User: The target is a putative DNA-binding protein from Desulfovibrio sp. DV.

Target sequence: MPSPMETVTIPDRLHFPGLLVVRMEDASMEPVIRRHAFVGIDRRRTTLASGELYALDIVPEGLVLIRVMVDTENRRYVLQSENGQPPRHYPFAAPGLTSLGRVVWVIQEL

Starting nanobody, numbered sequentially: QVQLVESGGGLVQAGGSLRLSCAASGLTFSSSTTGWFRQAPGKEREFVAAIGLGGDIVYADSVKGRFTISRDNSKNTQYLQMNSLKPEDTAVYYCAAQDYRGSVGSGGLRYWGQGTQVTVSS

Computed backbone of the complex, before any changes:
């Protein structure tokens, strides 16, 4: 069973209706998002804008935080981790990708 | 506390059908990614079918056209209808789920059942 989630107190201006806060468990987005960071996701902003960070549900992998590039010419998303791994390509037509929202803040130790 | 409980496994002849069920408590399937995985003896666990947060359904190529995943949200239960079963489908079948609260990057779906055995004889 997973451990209970640690909580964080945040400045009022970082809180809004539709905020989702998650804990980063891997190093795939380092150094931009470090392992154990608290990450604020705006669930009202689900449309994928090129170059921005998003929380995605990718079946069957689960929840990921990742940078999205929209490649309209090749009709695909290019999903880029920040840790030097090669990009992943996800065709627009493929099922199983759902945007949960845009990453809007990170609280982390350096 | 999240619990996922599978049922409906058993012994069946090749070409036959079984319907697996998975009931959840502590987690709401209608707001989760939910799915089925299986593991045959001596092999790695493999993906079978899942329903994502957006409602998209994804199947492994080996079961596409034969298996159907569904959910009954009023019962907080997901199902795997398995038709045209083959001996190669023999495995322990696991219910799995992930809601969007908590953590990301844990390497797959967070919650797992204990499994139900499916045995397909030739």
């Amino acid at each position: 069973m997973p451990s209970p989630m640690e909580t964080v107190t945040i400045p009022d201006r970082l809180h809004f209706p539709g905020l989702l806060v998650v804990r980063m468990e891997d190093a795939s987005m380092e150094p931009v998002i470090r392992r154990h960071a608290f990450v604020g996701i705006d669930r009202r902003r689900t449309t994928l804008a090129s170059g921005e960070l998003y929380a995605l549900d990718i079946v069957p992998e689960g929840l990921v935080l990742i940078r999205v590039m929209v490649d309209t010419e090749n009709r695909r998303y290019v999903l880029q981790s920040e840790n030097g791994q090669p990009p992943r390509h996800y065709p627009f037509a493929a099922p199983g990708l759902t945007s949960l929202g845009r990453v809007v803040w990170v609280i982390q130790e350096l | 506390q999240v619990q996922l409980v599978e049922s409906g496994g058993g012994l069946v002849q090749a070409g036959g059908s079984l319907r697996l069920s998975c009931a959840a408590s502590g987690l709401t399937f209608s707001s989760s990614t939910t799915g089925w995985f299986r593991q045959a003896p001596g092999k790695e666990r493999e993906f079978v079918a899942a329903i994502g947060l957006g409602g998209d359904i994804v199947y492994a190529d080996s079961v596409k056209g034969r298996f159907t995943i569904s959910r009954d949200n009023s019962k907080n239960t997901q199902y795997l209808q398995m038709n045209s079963l083959k001996p190669e489908d023999t495995a322990v079948y696991y219910c799995a789920a992930q809601d969007y609260r908590g953590s990301v990057g844990s390497g797959g779906l967070r919650y797992w059942g204990q499994g139900t055995q499916v045995t397909v004889s030739s």

Advisor: All structures and binding effects here are computed predictions, not experimental findings.

User: How would you classify D56L with L109R in the nanobody: enhancing, neutral or detrimental?

Advisor: Strongly detrimental, by prediction. In CDR2, D56 rests against target P95 and G96 and hydrogen-bonds to the G96 backbone, which leucine's side chain cannot do. L109 in CDR3 only grazes target P60 to G62. The variant has no reliable pose, so the starting design remains the template.

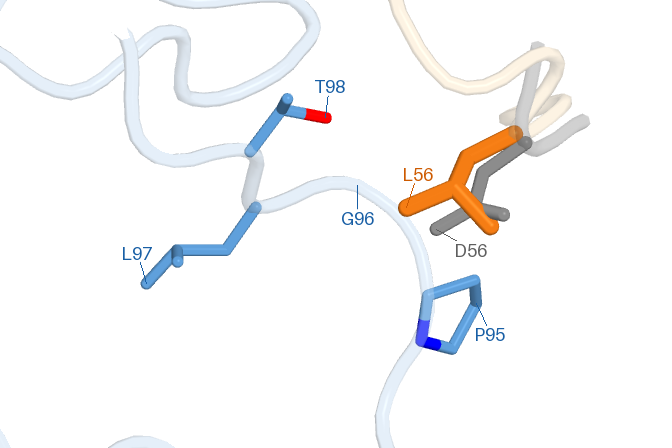
D56L near target P95 to T98, with the old side chain gray, the new one orange and target residues blue. Dashes in these pictures mark polar contacts in a single prediction; the text follows the consensus of the predictions, so the two can differ.

User: Would a variant with V104P and Y111V lose grip?

Advisor: No, its predicted grip tightens, and it becomes the template. In CDR3, V104 packs against target V22, M24, L63 and L65 and makes backbone hydrogen bonds; proline merely brushes target V21. V111 gives up tyrosine's contact with target P2. Those losses don't explain a gain, but the pose shifts, bringing binder F47 onto target V59 and binder Y100 into a hydrogen bond with target D57.

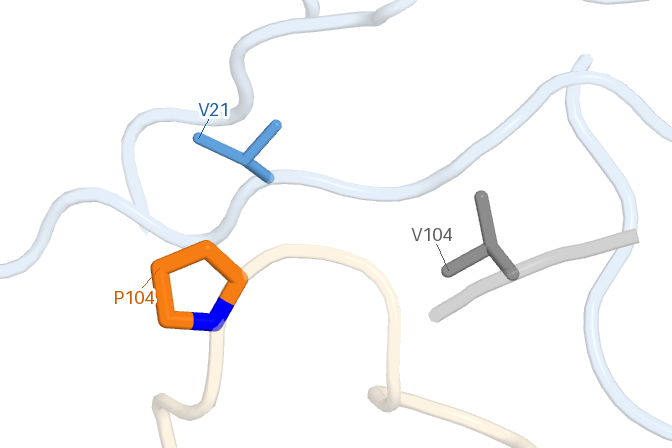
V104P near target V21, with the old binder laid onto the new pose.

User: If I skipped G52P with V58G, would I miss a better binder?

Advisor: No, predicted binding falls sharply, with no trustworthy pose. Glycine removes the CDR2 side chain covering target V59 and P95. G52 scarcely meets target V59, but proline could distort its loop. Either mutation might be responsible.

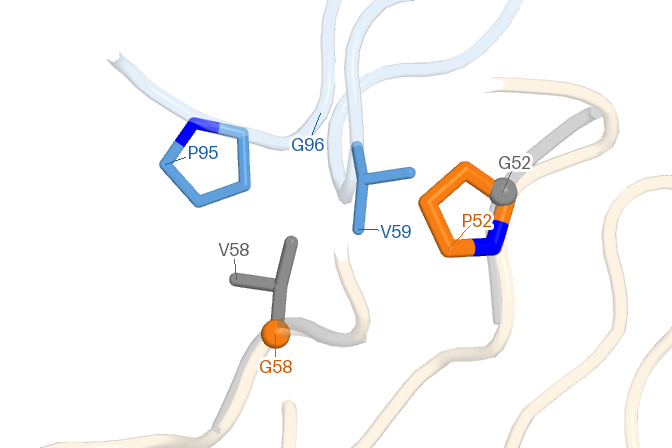
V58G and G52P laid onto the earlier pose, near target V59, P95 and G96.

User: Gain, loss or no change from T33V with R101S?

Advisor: A predicted gain, so both enter the template. In CDR1, valine packs against target D57 where threonine hydrogen-bonds to it. R101 in CDR3 only skims target R43, whereas S101 forms a backbone hydrogen bond with it; removing one of two nearby positive charges may help. Binder A50 and L109 also gain contacts with target V59 and M5, respectively.

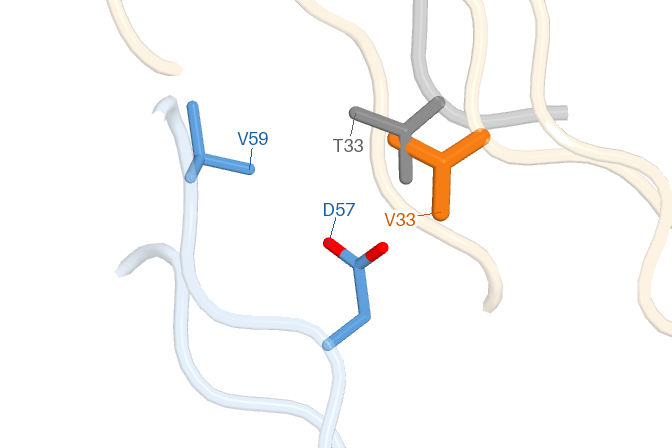
T33V beside target D57 and V59.

User: Is it true that V58A with R110G leaves binding unaffected?

Advisor: No, predicted binding drops steeply and no dependable pose emerges. Alanine offers less nonpolar surface to target V59 and P95, and glycine cannot reproduce the hydrogen bond from R110, in CDR3, to the target P60 backbone.

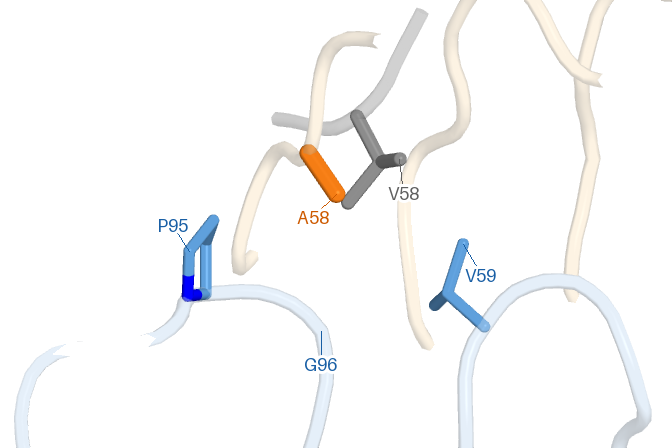
V58A near target V59, P95 and G96.

User: Is G105Y with L109G enhancing, neutral or detrimental?

Advisor: Neutral in the prediction, so the template stands. G105 in CDR3 hardly reaches target M5, while tyrosine lies against target V21 and V22. G109 loses leucine's packing on target M5, so the changes may offset each other.

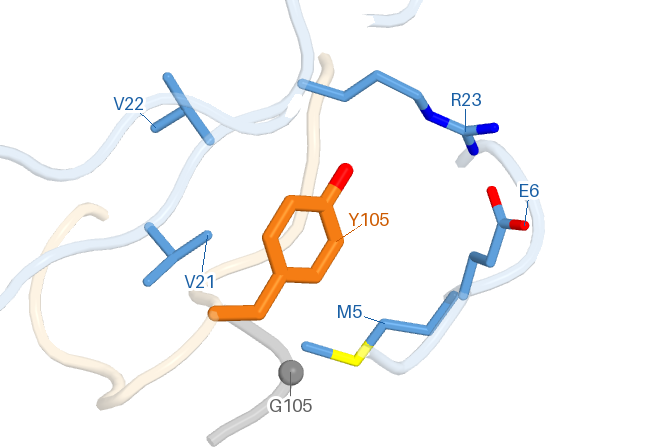
G105Y near target M5, V21 and V22.

User: Would G108Y with R110M loosen the nanobody's hold?

Advisor: Yes, its modelled hold weakens. G108 in CDR3 just grazes target L63, and tyrosine packs against target V22 and L63. However, methionine loses the bond to target P60, and binder V33, A50 and S101 lose contacts too. The added packing apparently cannot compensate.

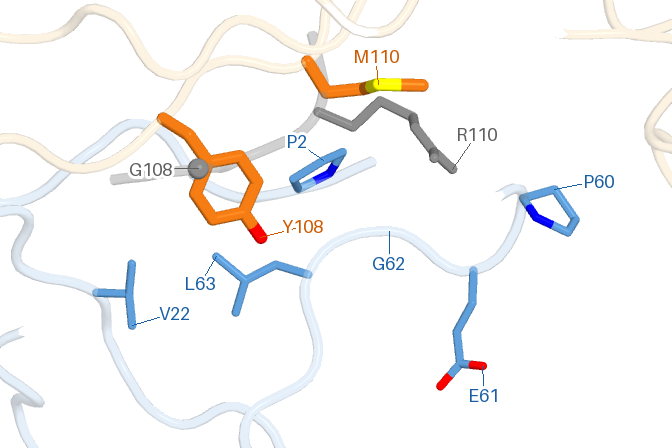
G108Y and R110M near target V22 and P60 to L63.

User: Would dropping D56L with G102W from the panel cost me a better binder?

Advisor: No, it is predicted to bind far worse, without a credible pose. Leucine again removes the hydrogen bond to target G96. G102 in CDR3 lies close to target L19, L20 and R43, where tryptophan may not fit.

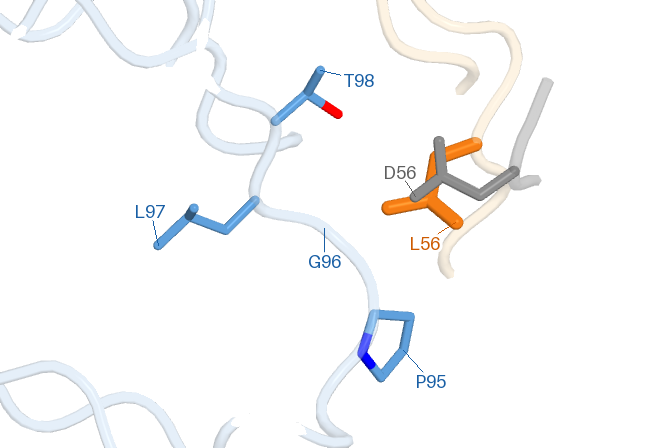
D56L beside target P95 to T98.

User: V58I with S106T: gain, loss or no change?

Advisor: No real predicted change, and neither is kept. Isoleucine preserves valine's packing on target V59 and P95 and also reaches target G96, suggesting that a branched nonpolar residue suits this patch. S106 in CDR3 brushes target L20; threonine makes no lasting contact.

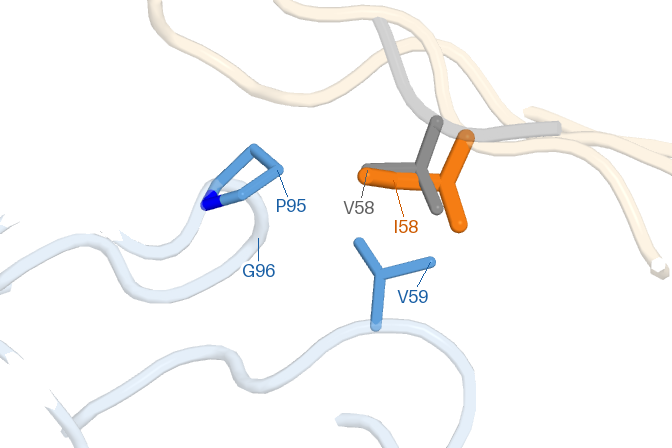
V58I against target V59, P95 and G96.

User: Would binding be unaffected by Y100Q with L109H?

Advisor: No, computed binding falls heavily and the pose becomes uncertain. Y100 in CDR3 packs against target L20, D57, L63 and L100 while hydrogen-bonding to D57. Glutamine can hydrogen-bond but lacks the broad ring, probably the larger loss, although histidine also replaces the leucine contacting target M5.

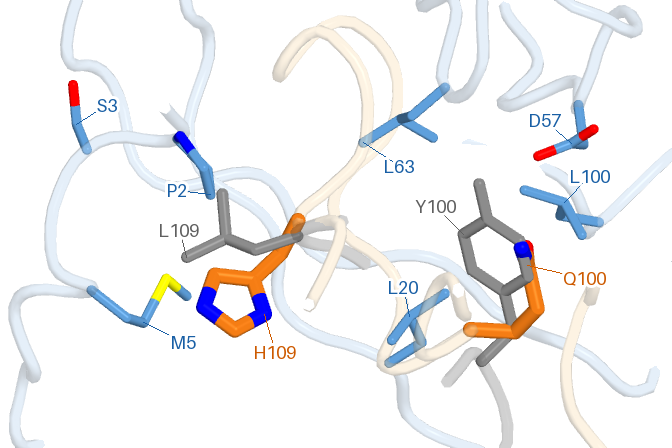
Y100Q and L109H laid onto the earlier pose, near target M5, L20, D57, L63 and L100.

User: How would you classify L53R with G102D?

Advisor: As strongly detrimental in the model, which finds no convincing pose. L53 in CDR2 rests on target T98, and G102 sits near target L19, L20 and R43. Both mutations introduce charges that may be costly to bury.

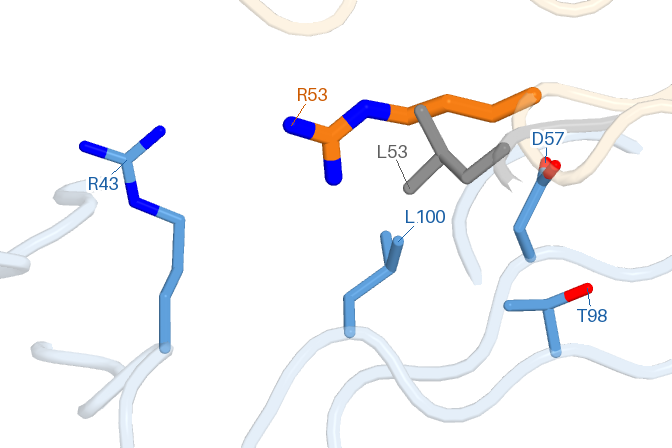
L53R near target R43, D57, T98 and L100.

User: Would a variant with D56F and G102A lose grip?

Advisor: Yes, its predicted grip loosens greatly. Phenylalanine trades the hydrogen bond to target G96 for packing on target V59 and G96. Alanine only brushes target L20, and binder L109 leaves target M5. These modest changes don't explain so large a drop.

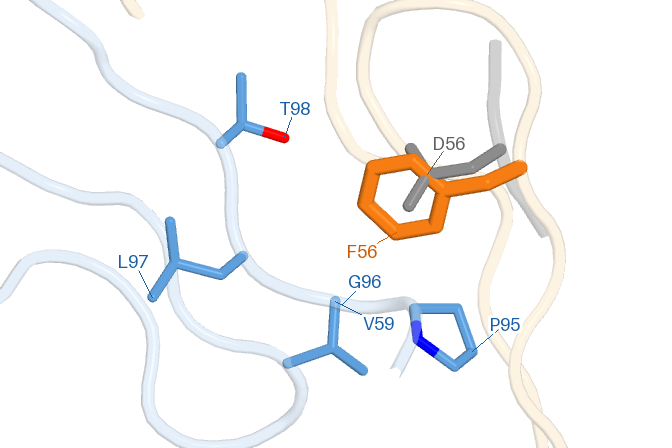
D56F near target V59, P95 and G96.

User: If I left out G52A with G107S, would I miss a better binder?

Advisor: Yes, it is predicted to bind better and becomes the template. A52 lightly touches target T98, where glycine has no stable contact. S107 in CDR3 grazes target V21, V22 and L63, much as glycine does. Binder D56 loses its bond to target G96, and binder L109 leaves target M5. Contacts don't explain the gain; replacing flexible glycines may steady the loops.

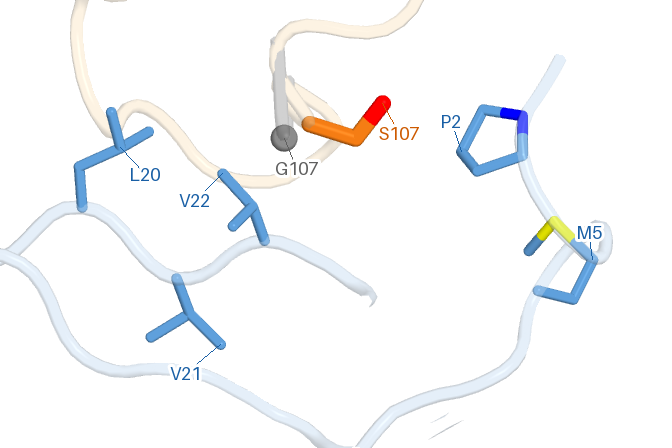
G107S near target M5, V21 and V22.

User: Gain, loss or no change from V33T with S103L?

Advisor: Essentially no predicted change, so the template stays. Threonine keeps valine's packing on target D57 and adds a hydrogen bond, while binder Q98 loses its own bond to that residue. Neither serine nor leucine at CDR3 position 103 holds a target contact.

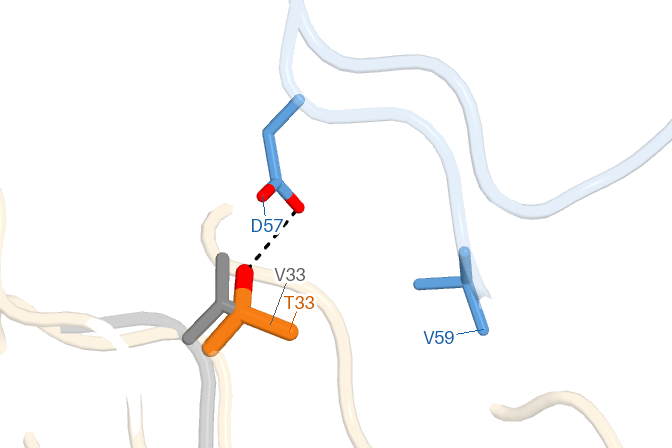
V33T beside target D57 and V59.

User: Is it true that V33R with L109Y makes no difference?

Advisor: No, predicted binding drops. Arginine replaces valine's packing on target D57 with a salt bridge and reaches target V59 and P60. Tyrosine contacts target V22 and L63, whereas leucine in this template meets target E25. Binder Q98 and S101 lose their bonds to target D57 and R43, so the bulkier residues may disturb their neighbors.

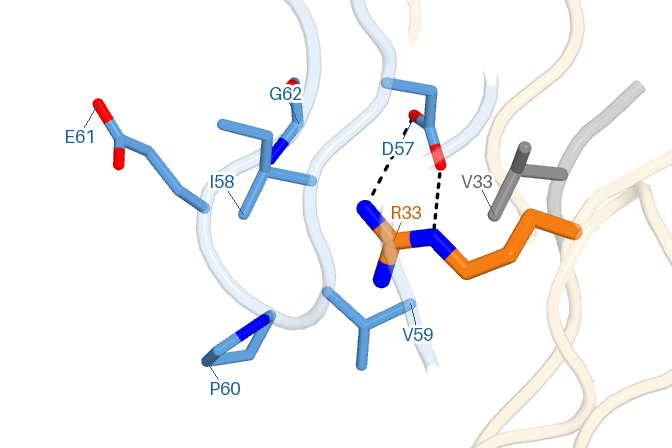
V33R near target D57, V59 and P60.

User: Is Q98R with Y100I enhancing, neutral or detrimental?

Advisor: Strongly detrimental, by prediction. In CDR3, arginine turns glutamine's hydrogen bond with target D57 into a salt bridge and touches target G62. Isoleucine retains only the contact with target L100, losing tyrosine's other packing and its bonds to target D57 and the L63 backbone. Binder V33, F37 and A50 also lose contacts. The missing tyrosine is a plausible cause, though it isn't changed alone.

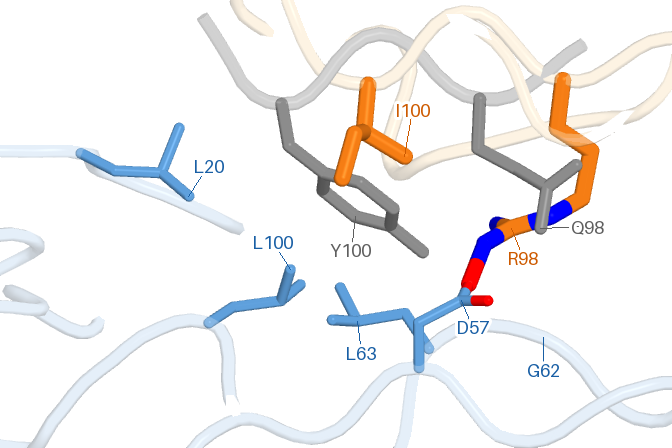
Y100I and Q98R near target L20, D57, G62, L63 and L100.

User: Would V58K with R110T lose grip?

Advisor: Yes, the predicted grip is far weaker, with no reliable pose. Lysine brings charge to nonpolar target V59 and P95, and threonine is probably too short to reach the target P60 backbone as arginine does.

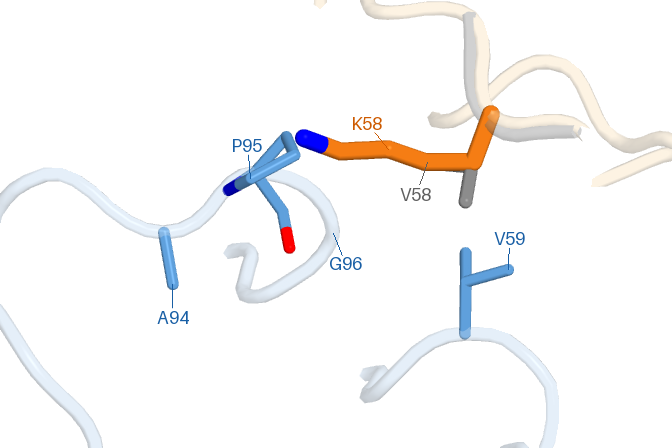
V58K laid onto the earlier pose, near target V59, P95 and G96.

User: Which design is best overall?

Advisor: The template carrying T33V, G52A, R101S, V104P, G107S and Y111V. It is predicted to bind far better than the start, with a confidently modelled interface.

Final sequence: QVQLVESGGGLVQAGGSLRLSCAASGLTFSSSVTGWFRQAPGKEREFVAAIALGGDIVYADSVKGRFTISRDNSKNTQYLQMNSLKPEDTAVYYCAAQDYSGSPGSSGLRVWGQGTQVTVSS

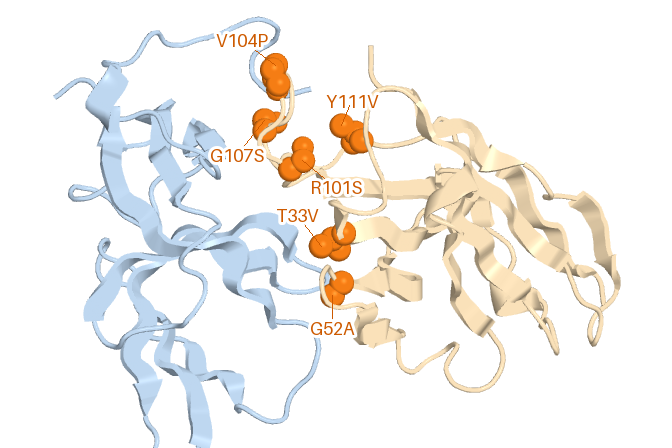
The final complex, with the target pale blue, the binder pale orange and side chains that differ from the start as orange spheres.

User: What does this target want from a binder?

Advisor: The predictions favor tyrosine at binder position 100, spanning target L20, L63 and L100 and hydrogen-bonding to target D57. Around D57, they favor binder Q98 and a small residue, valine or threonine, at 33. Target V59, P60 and P95 take nonpolar cover from binder framework residues F37 and F47, plus A50 and valine or isoleucine at 58. Binder L53 rests on target T98, the S101 backbone bonds to target R43, and R110 bonds to the target P60 backbone.

The predictions disfavor shrinking or charging binder position 58, proline at 52, and replacing D56, Y100, G102 or R110. Both variants that add an arginine salt bridge to target D57 also fare worse. Because every mutation comes with a partner, these preferences are inferred from pairs.